# Shaping a helical minibinder for a bacterial response regulator

A tryptophan on a loop marks this site on a bacterial response regulator, where it keeps company with several phenylalanines and methionines. A helical minibinder of 86 residues is modelled against this surface.

Target sequence: MTSGKKNILMIDDDRDFVLSTKTFLEGRGYKVETAHNGTEGWEKIKSGKADLIVLDIMMDTDNEGFNLAYKMKEDEKTKKIPIIIVSGFSQHLKEKMDQFEFVMGRDWPAAAQMEKPVDLKDLASTIGRILG

Starting binder: SREEEELREWLRLGRELMEAVRRRDEERMRELIRQLGRLGARAAASAPPKLRRRARKAIRDAKKNPGNPNAVYYLIYITFMAIISQ

Nothing here is measured: all structures and outcomes come from computational prediction.

Binder helices 1 and 4 lie against the target's helical residues, including F66, K96 and F100, while helix 3 reaches the loops carrying target M58 and F89. Each variant is built on the baseline, the best design so far, and compared with it. Changed residues always belong to the binder, and their contact partners to the target.

## 1. M18->L and S85->R

Binder M18 rests against target V103, M104 and D107, and S85 hydrogen-bonds to the backbone of target F89. Together, these changes weaken predicted binding.

L18 no longer reaches D107, and R85 only grazes F89 and S90. Branched leucine may lack methionine's reach, although either change could be responsible.

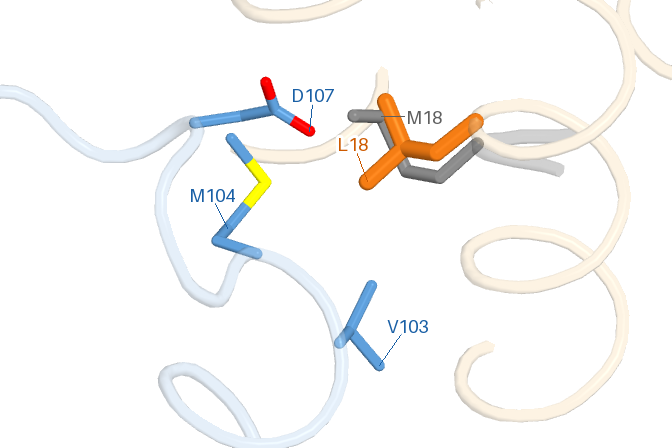
M18->L beside target V103, M104 and D107, with the old side chain gray, the new one orange and the target blue. The close-ups each come from a single predicted structure, whose polar contacts are dashed; the text follows the consensus of the predictions, so the two can differ.

## 2. W10->F, R54->F and Y74->P

W10 touches target Q99, F100 and V103, R54 hydrogen-bonds to the M58 and M59 backbone, and Y74 lies against N63 and F66. If these changes are introduced, binding is expected to weaken.

F10 keeps only V103, F54 only M58, and P74 only F66. Proline is a likely culprit because it interrupts a helix's backbone hydrogen bonding, but it is not tested alone.

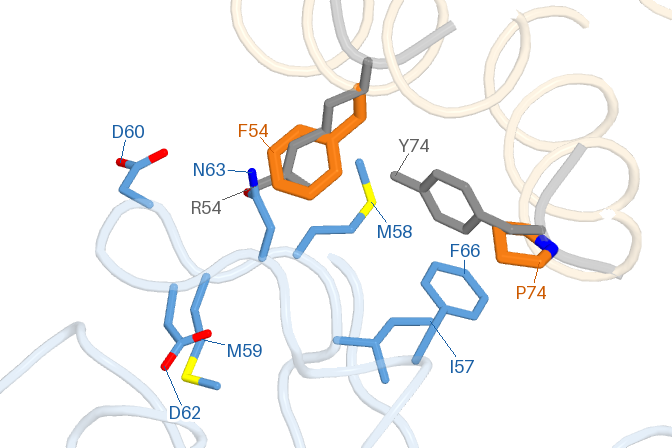
R54->F and Y74->P near target M58, M59, N63 and F66.

## 3. E3->L and L7->V

E3 forms a salt bridge with target K96, which L7 also touches. With both changes, the binder appears in the model to bind about as tightly.

L3 settles against H92 and K96, and V7 against Q99. The salt bridge seems dispensable, perhaps because nonpolar contact replaces it.

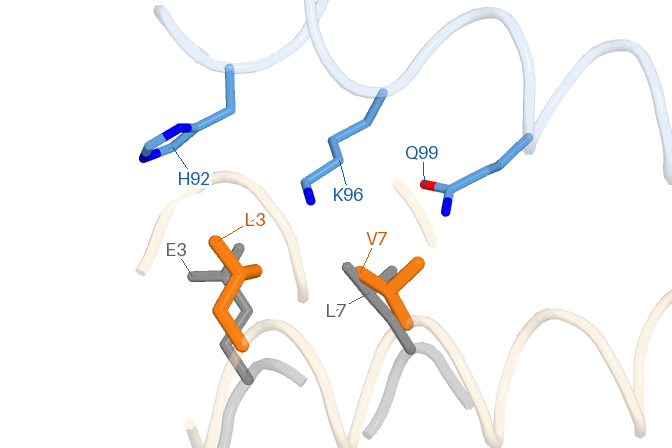
E3->L and L7->V near target H92, K96 and Q99.

## 4. E3->V, R22->A and Y73->R

E3 pairs with target K96. R22 pairs with D107 and hydrogen-bonds to the M104 backbone, while Y73 touches F66, Y70, M104 and D107. For this variant, the interface is predicted to bind much as before.

V3 and A22 have no lasting partners. R73 retains the tyrosine's contacts and adds salt bridges to target E74 and D107, which may offset those losses.

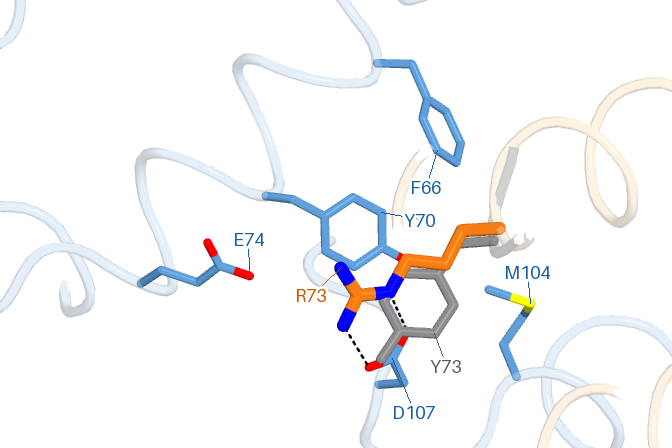
Y73->R among target F66, Y70, E74, M104 and D107.

## 5. L7->M and S85->G

L7 leans on target K96, and S85 hydrogen-bonds to the F89 backbone. These changes leave predicted binding essentially as it is.

M7 shifts to Q99, and G85 scarcely meets F89. The serine's hydrogen bond therefore seems to contribute little.

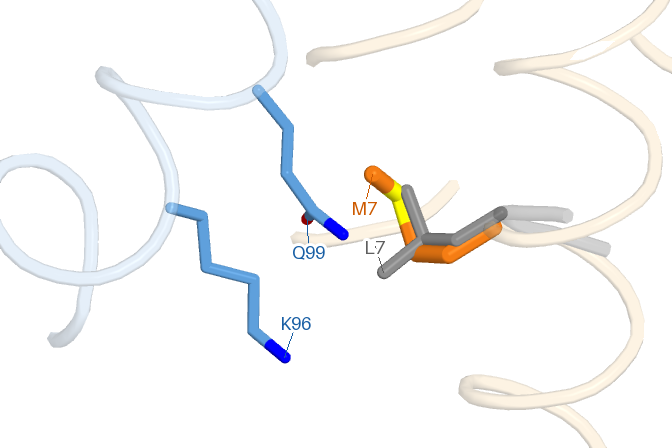
L7->M beside target K96 and Q99.

## 6. Y74->M and F80->Y

Y74 contacts target N63 and F66, and F80 contacts K96 and F100. If both are replaced, modelled binding weakens.

M74 keeps the same partners, and Y80 adds L93 and a hydrogen bond to the K96 backbone. Elsewhere, binder R22 loses its salt bridge to D107. Removing one ring or crowding a hydroxyl onto the other may cost more than the new bond returns.

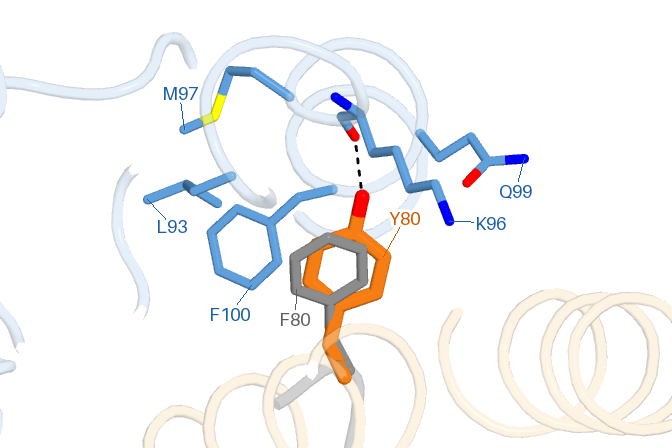
F80->Y beside target L93, K96 and F100.

## 7. R15->Q and L51->A

R15 lies along target F102 and V103 and hydrogen-bonds to the F102 backbone, while L51 covers F89. With these changes, the binder is predicted to bind less tightly.

Q15 merely touches F102, A51 makes no stable contact, and binder K50 also leaves F89. Both shorter side chains probably expose nonpolar target surface.

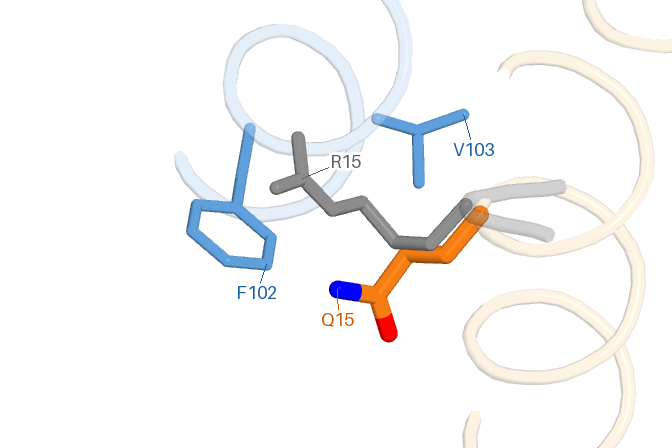
R15->Q beside target F102 and V103.

## 8. R53->Q and Y74->F

R53 has no steady partner, and Y74 touches target N63 and F66. For this variant, the interface binds about the same in the prediction.

Q53 remains unengaged, while F74 keeps both contacts and adds M58. The ring, more than its hydroxyl, seems to be the useful part.

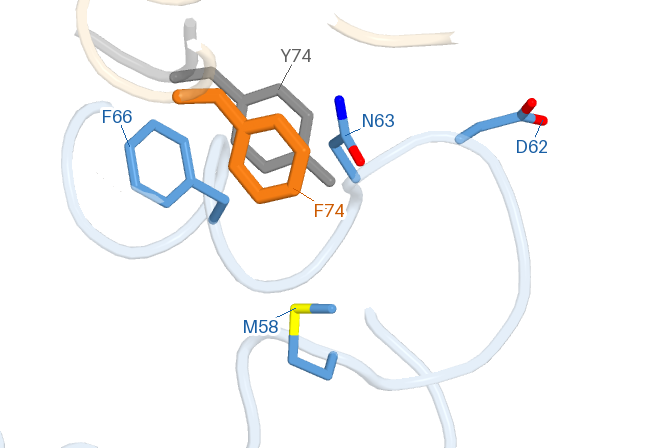
Y74->F near target M58, N63 and F66.

## 9. E3->S, L7->V and R54->L

E3 and L7 meet target K96, and R54 hydrogen-bonds to the M58 and M59 backbone. This combination lowers predicted affinity.

S3 disengages and V7 only brushes K96 and Q99. L54 touches M58 and D62 without hydrogen bonding. Since L7->V is tolerated in variant 3, the cost may lie in the short serine or in leucine filling the arginine's place poorly.

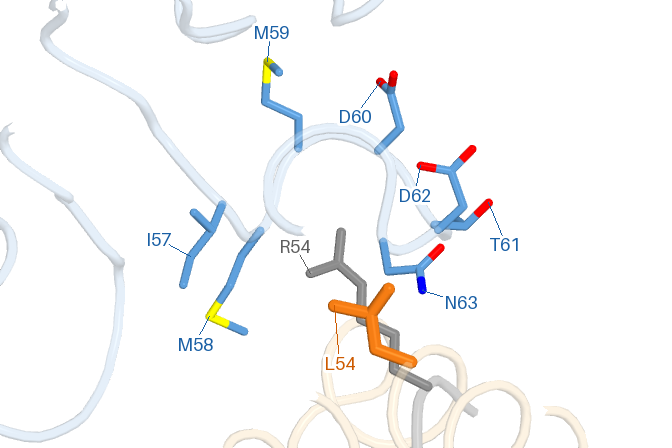
R54->L beside target M58, M59 and D62.

## 10. R15->E and M18->L

R15 engages target F102 and V103, and M18 spans V103, M104 and D107. If these changes are made, binding is predicted to weaken.

E15 loses V103 and cannot donate a hydrogen bond to the F102 backbone, and L18 again misses D107. This echoes variants 1 and 7, suggesting that both original side chains suit this stretch.

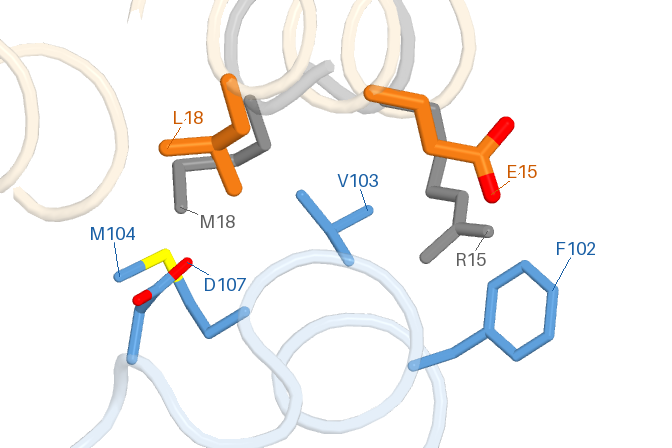
R15->E and M18->L near target F102, V103, M104 and D107.

## 11. E3->A, Y77->E and S85->T

E3 pairs with target K96 and S85 bonds to F89, while Y77 nestles among I57, F66, F100 and W108. With these changes, the binder appears far weaker in the prediction.

The model cannot place it reliably, so new contacts are unknown. Positions 3 and 85 tolerate other replacements, making a charged glutamate in this hydrophobic pocket the likeliest cause.

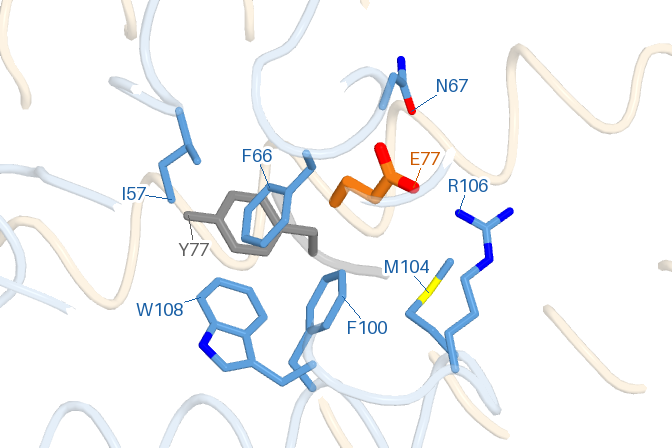
Y77->E with target I57, F66, F100 and W108.

## 12. Y73->H, M81->F and I84->V

Y73 touches target F66, Y70, M104 and D107. M81 skims the region around F89, and I84 meets S90, L93 and K96. For this variant, the interface is predicted to bind much worse.

H73 keeps its partners and hydrogen-bonds to target Y70, F81 presses on S87, F89 and L93, and V84 retains only K96. Crowding by F81 or lost packing at 84 may contribute, but the contacts do not explain so large a drop.

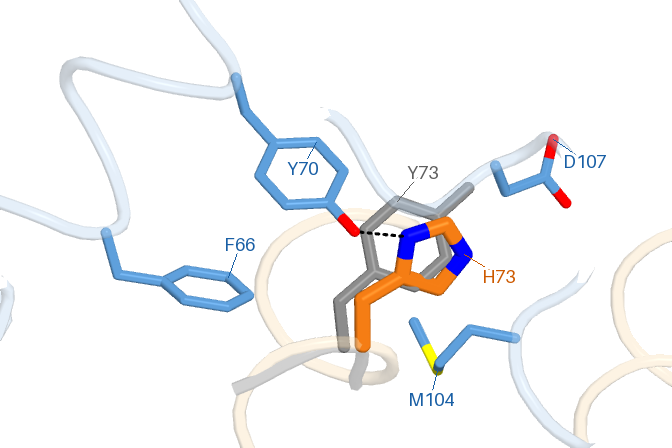
Y73->H among target F66, Y70, M104 and D107.

## 13. N70->V and S85->A

Binder N70 rests on target Y70, and S85 hydrogen-bonds to the F89 backbone. These changes strengthen predicted binding, and the variant becomes the baseline.

V70 contacts both F66 and Y70, while A85 just grazes F89. A nonpolar side chain plausibly suits these aromatic rings better than an amide does. Alanine may also help by favoring the helix.

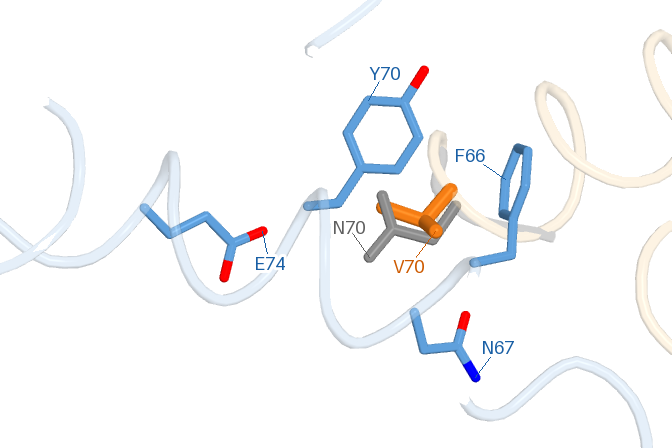
N70->V beside target F66 and Y70.

## 14. E3->M, W10->F and R54->F

E3 now hardly reaches target K96. W10 touches Q99, F100 and V103, and R54 hydrogen-bonds to the backbone of M58, M59 and D60. If these changes are introduced, binding is expected to improve, so all are carried forward.

M3 meets H92, F10 holds F100 and V103, and F54 lies against M58 and D62. Binder K50 gains a hydrogen bond to the M58 backbone. Both phenylalanines also appear in variant 2, which strengthens the suspicion of its proline, although the baselines differ and no single change can be credited here.

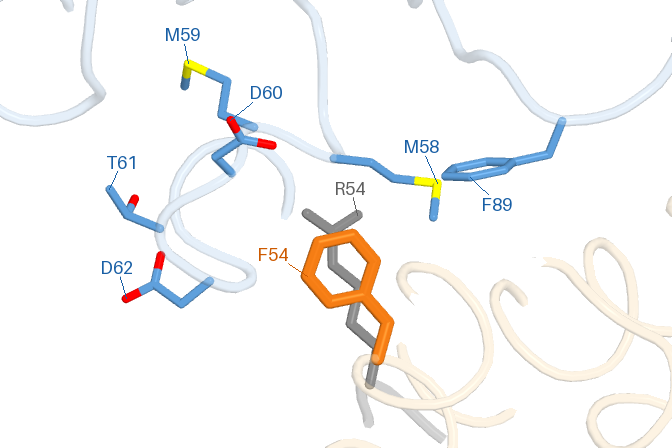
R54->F beside target M58, M59, D60 and D62.

## 15. L11->T and M18->Y

L11 now touches target Q99, and M18 still spans V103, M104 and D107. With these changes, the binder is modelled as binding less tightly.

T11 contacts F102 and V103. Y18 hydrogen-bonds to D107 but loses V103, and binder R22 loses its bond to the M104 backbone. The rigid ring may fit poorly, or threonine may be too polar for its neighbors.

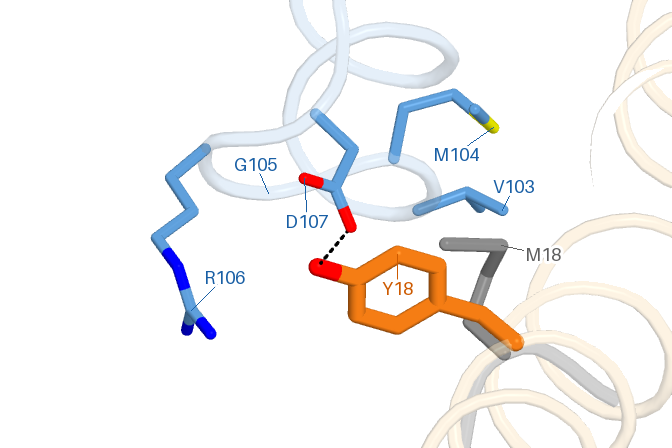
M18->Y beside target V103, M104 and D107.

## 16. M18->R and Y74->L

M18 lies across target V103, M104 and D107, and Y74 against N63 and F66. For this variant, the interface binds worse in the model.

R18 forms a salt bridge with D107 and takes over R22's bond to the M104 backbone, but loses V103. L74 keeps the same partners without a ring. The polar gains seem not to repay poorer packing at one or both positions.

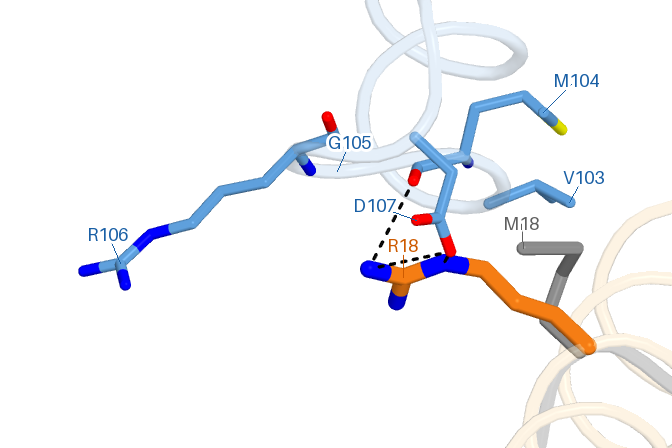
M18->R beside target V103, M104 and D107.

## 17. L11->A, R22->W and F80->V

L11 touches target Q99, R22 binds M104 and D107, and F80 fits against K96, M97 and F100. These changes sharply weaken predicted binding.

A11 makes only glancing contact, W22 keeps just a hydrogen bond to D107, and V80 reaches only F100. Shrinking positions 11 and 80 probably leaves gaps, and the bulky tryptophan may add to the cost.

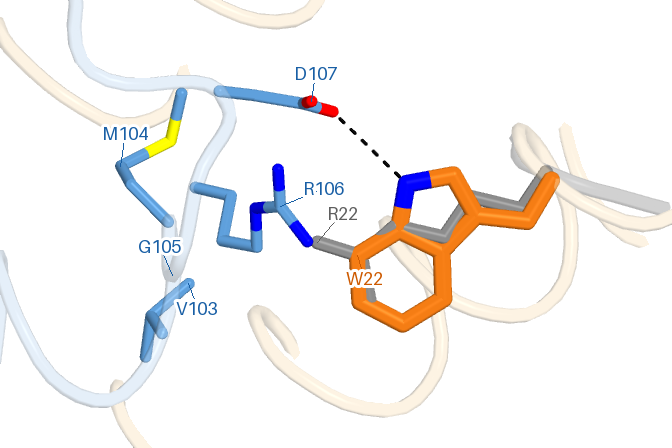
R22->W near target M104, R106 and D107.

## 18. L11->V and S46->T

L11 rests on target Q99, while S46 has no steady partner. If both changes are made, predicted binding improves, giving a new baseline.

V11 contacts F102 and V103, as threonine does in variant 15, but with a wholly nonpolar side chain that may suit them better. T46 remains unengaged, though an indirect effect is possible.

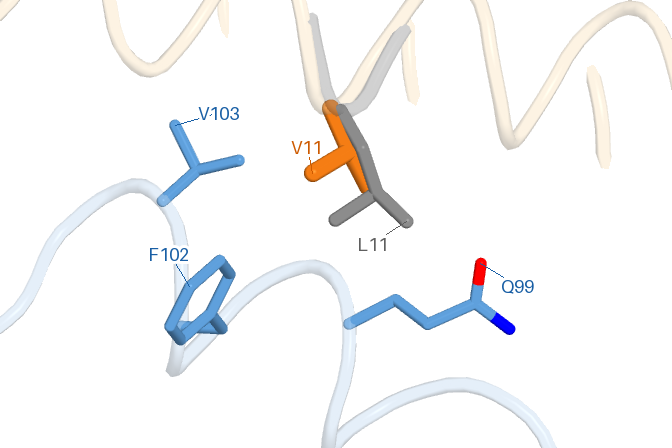
L11->V beside target Q99, F102 and V103.

## What the target wants

Variant 18 is the best design, predicted to bind far better than the start through a confidently modelled interface. It carries E3->M, W10->F, L11->V, S46->T, R54->F, N70->V and S85->A.

Final binder: SRMEEELREFVRLGRELMEAVRRRDEERMRELIRQLGRLGARAAATAPPKLRRFARKAIRDAKKNPGNPVAVYYLIYITFMAIIAQ

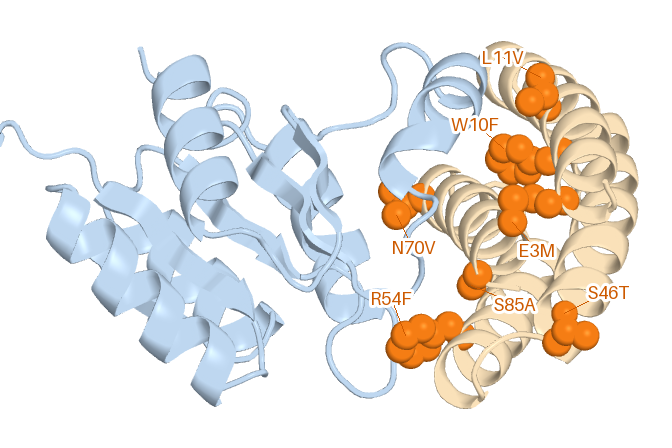
The final complex, with the target pale blue, the binder pale orange and side chains that differ from the start as orange spheres.

The predictions favor an aromatic core on binder helix 4: Y77 in the pocket of target I57, F66, F100 and W108, F80 against F100, and tyrosine or phenylalanine at 74 over F66. Around it, they favor nonpolar V70 and I84, tyrosine or possibly arginine at 73, and a small residue at 85.

On helix 1, they favor F10 and V11 near target V103, R15 for the F102 backbone, and flexible M18 across V103, M104 and D107. Positions 3 and 7 are more permissive. On helix 3, L51 covers target F89 and F54 covers M58.

They disfavor charge at 77, proline within helix 4, smaller side chains at 51, 80 or 84, and trading nonpolar packing for extra polar bonds. Because the changes come in groups, each single-position preference remains an inference.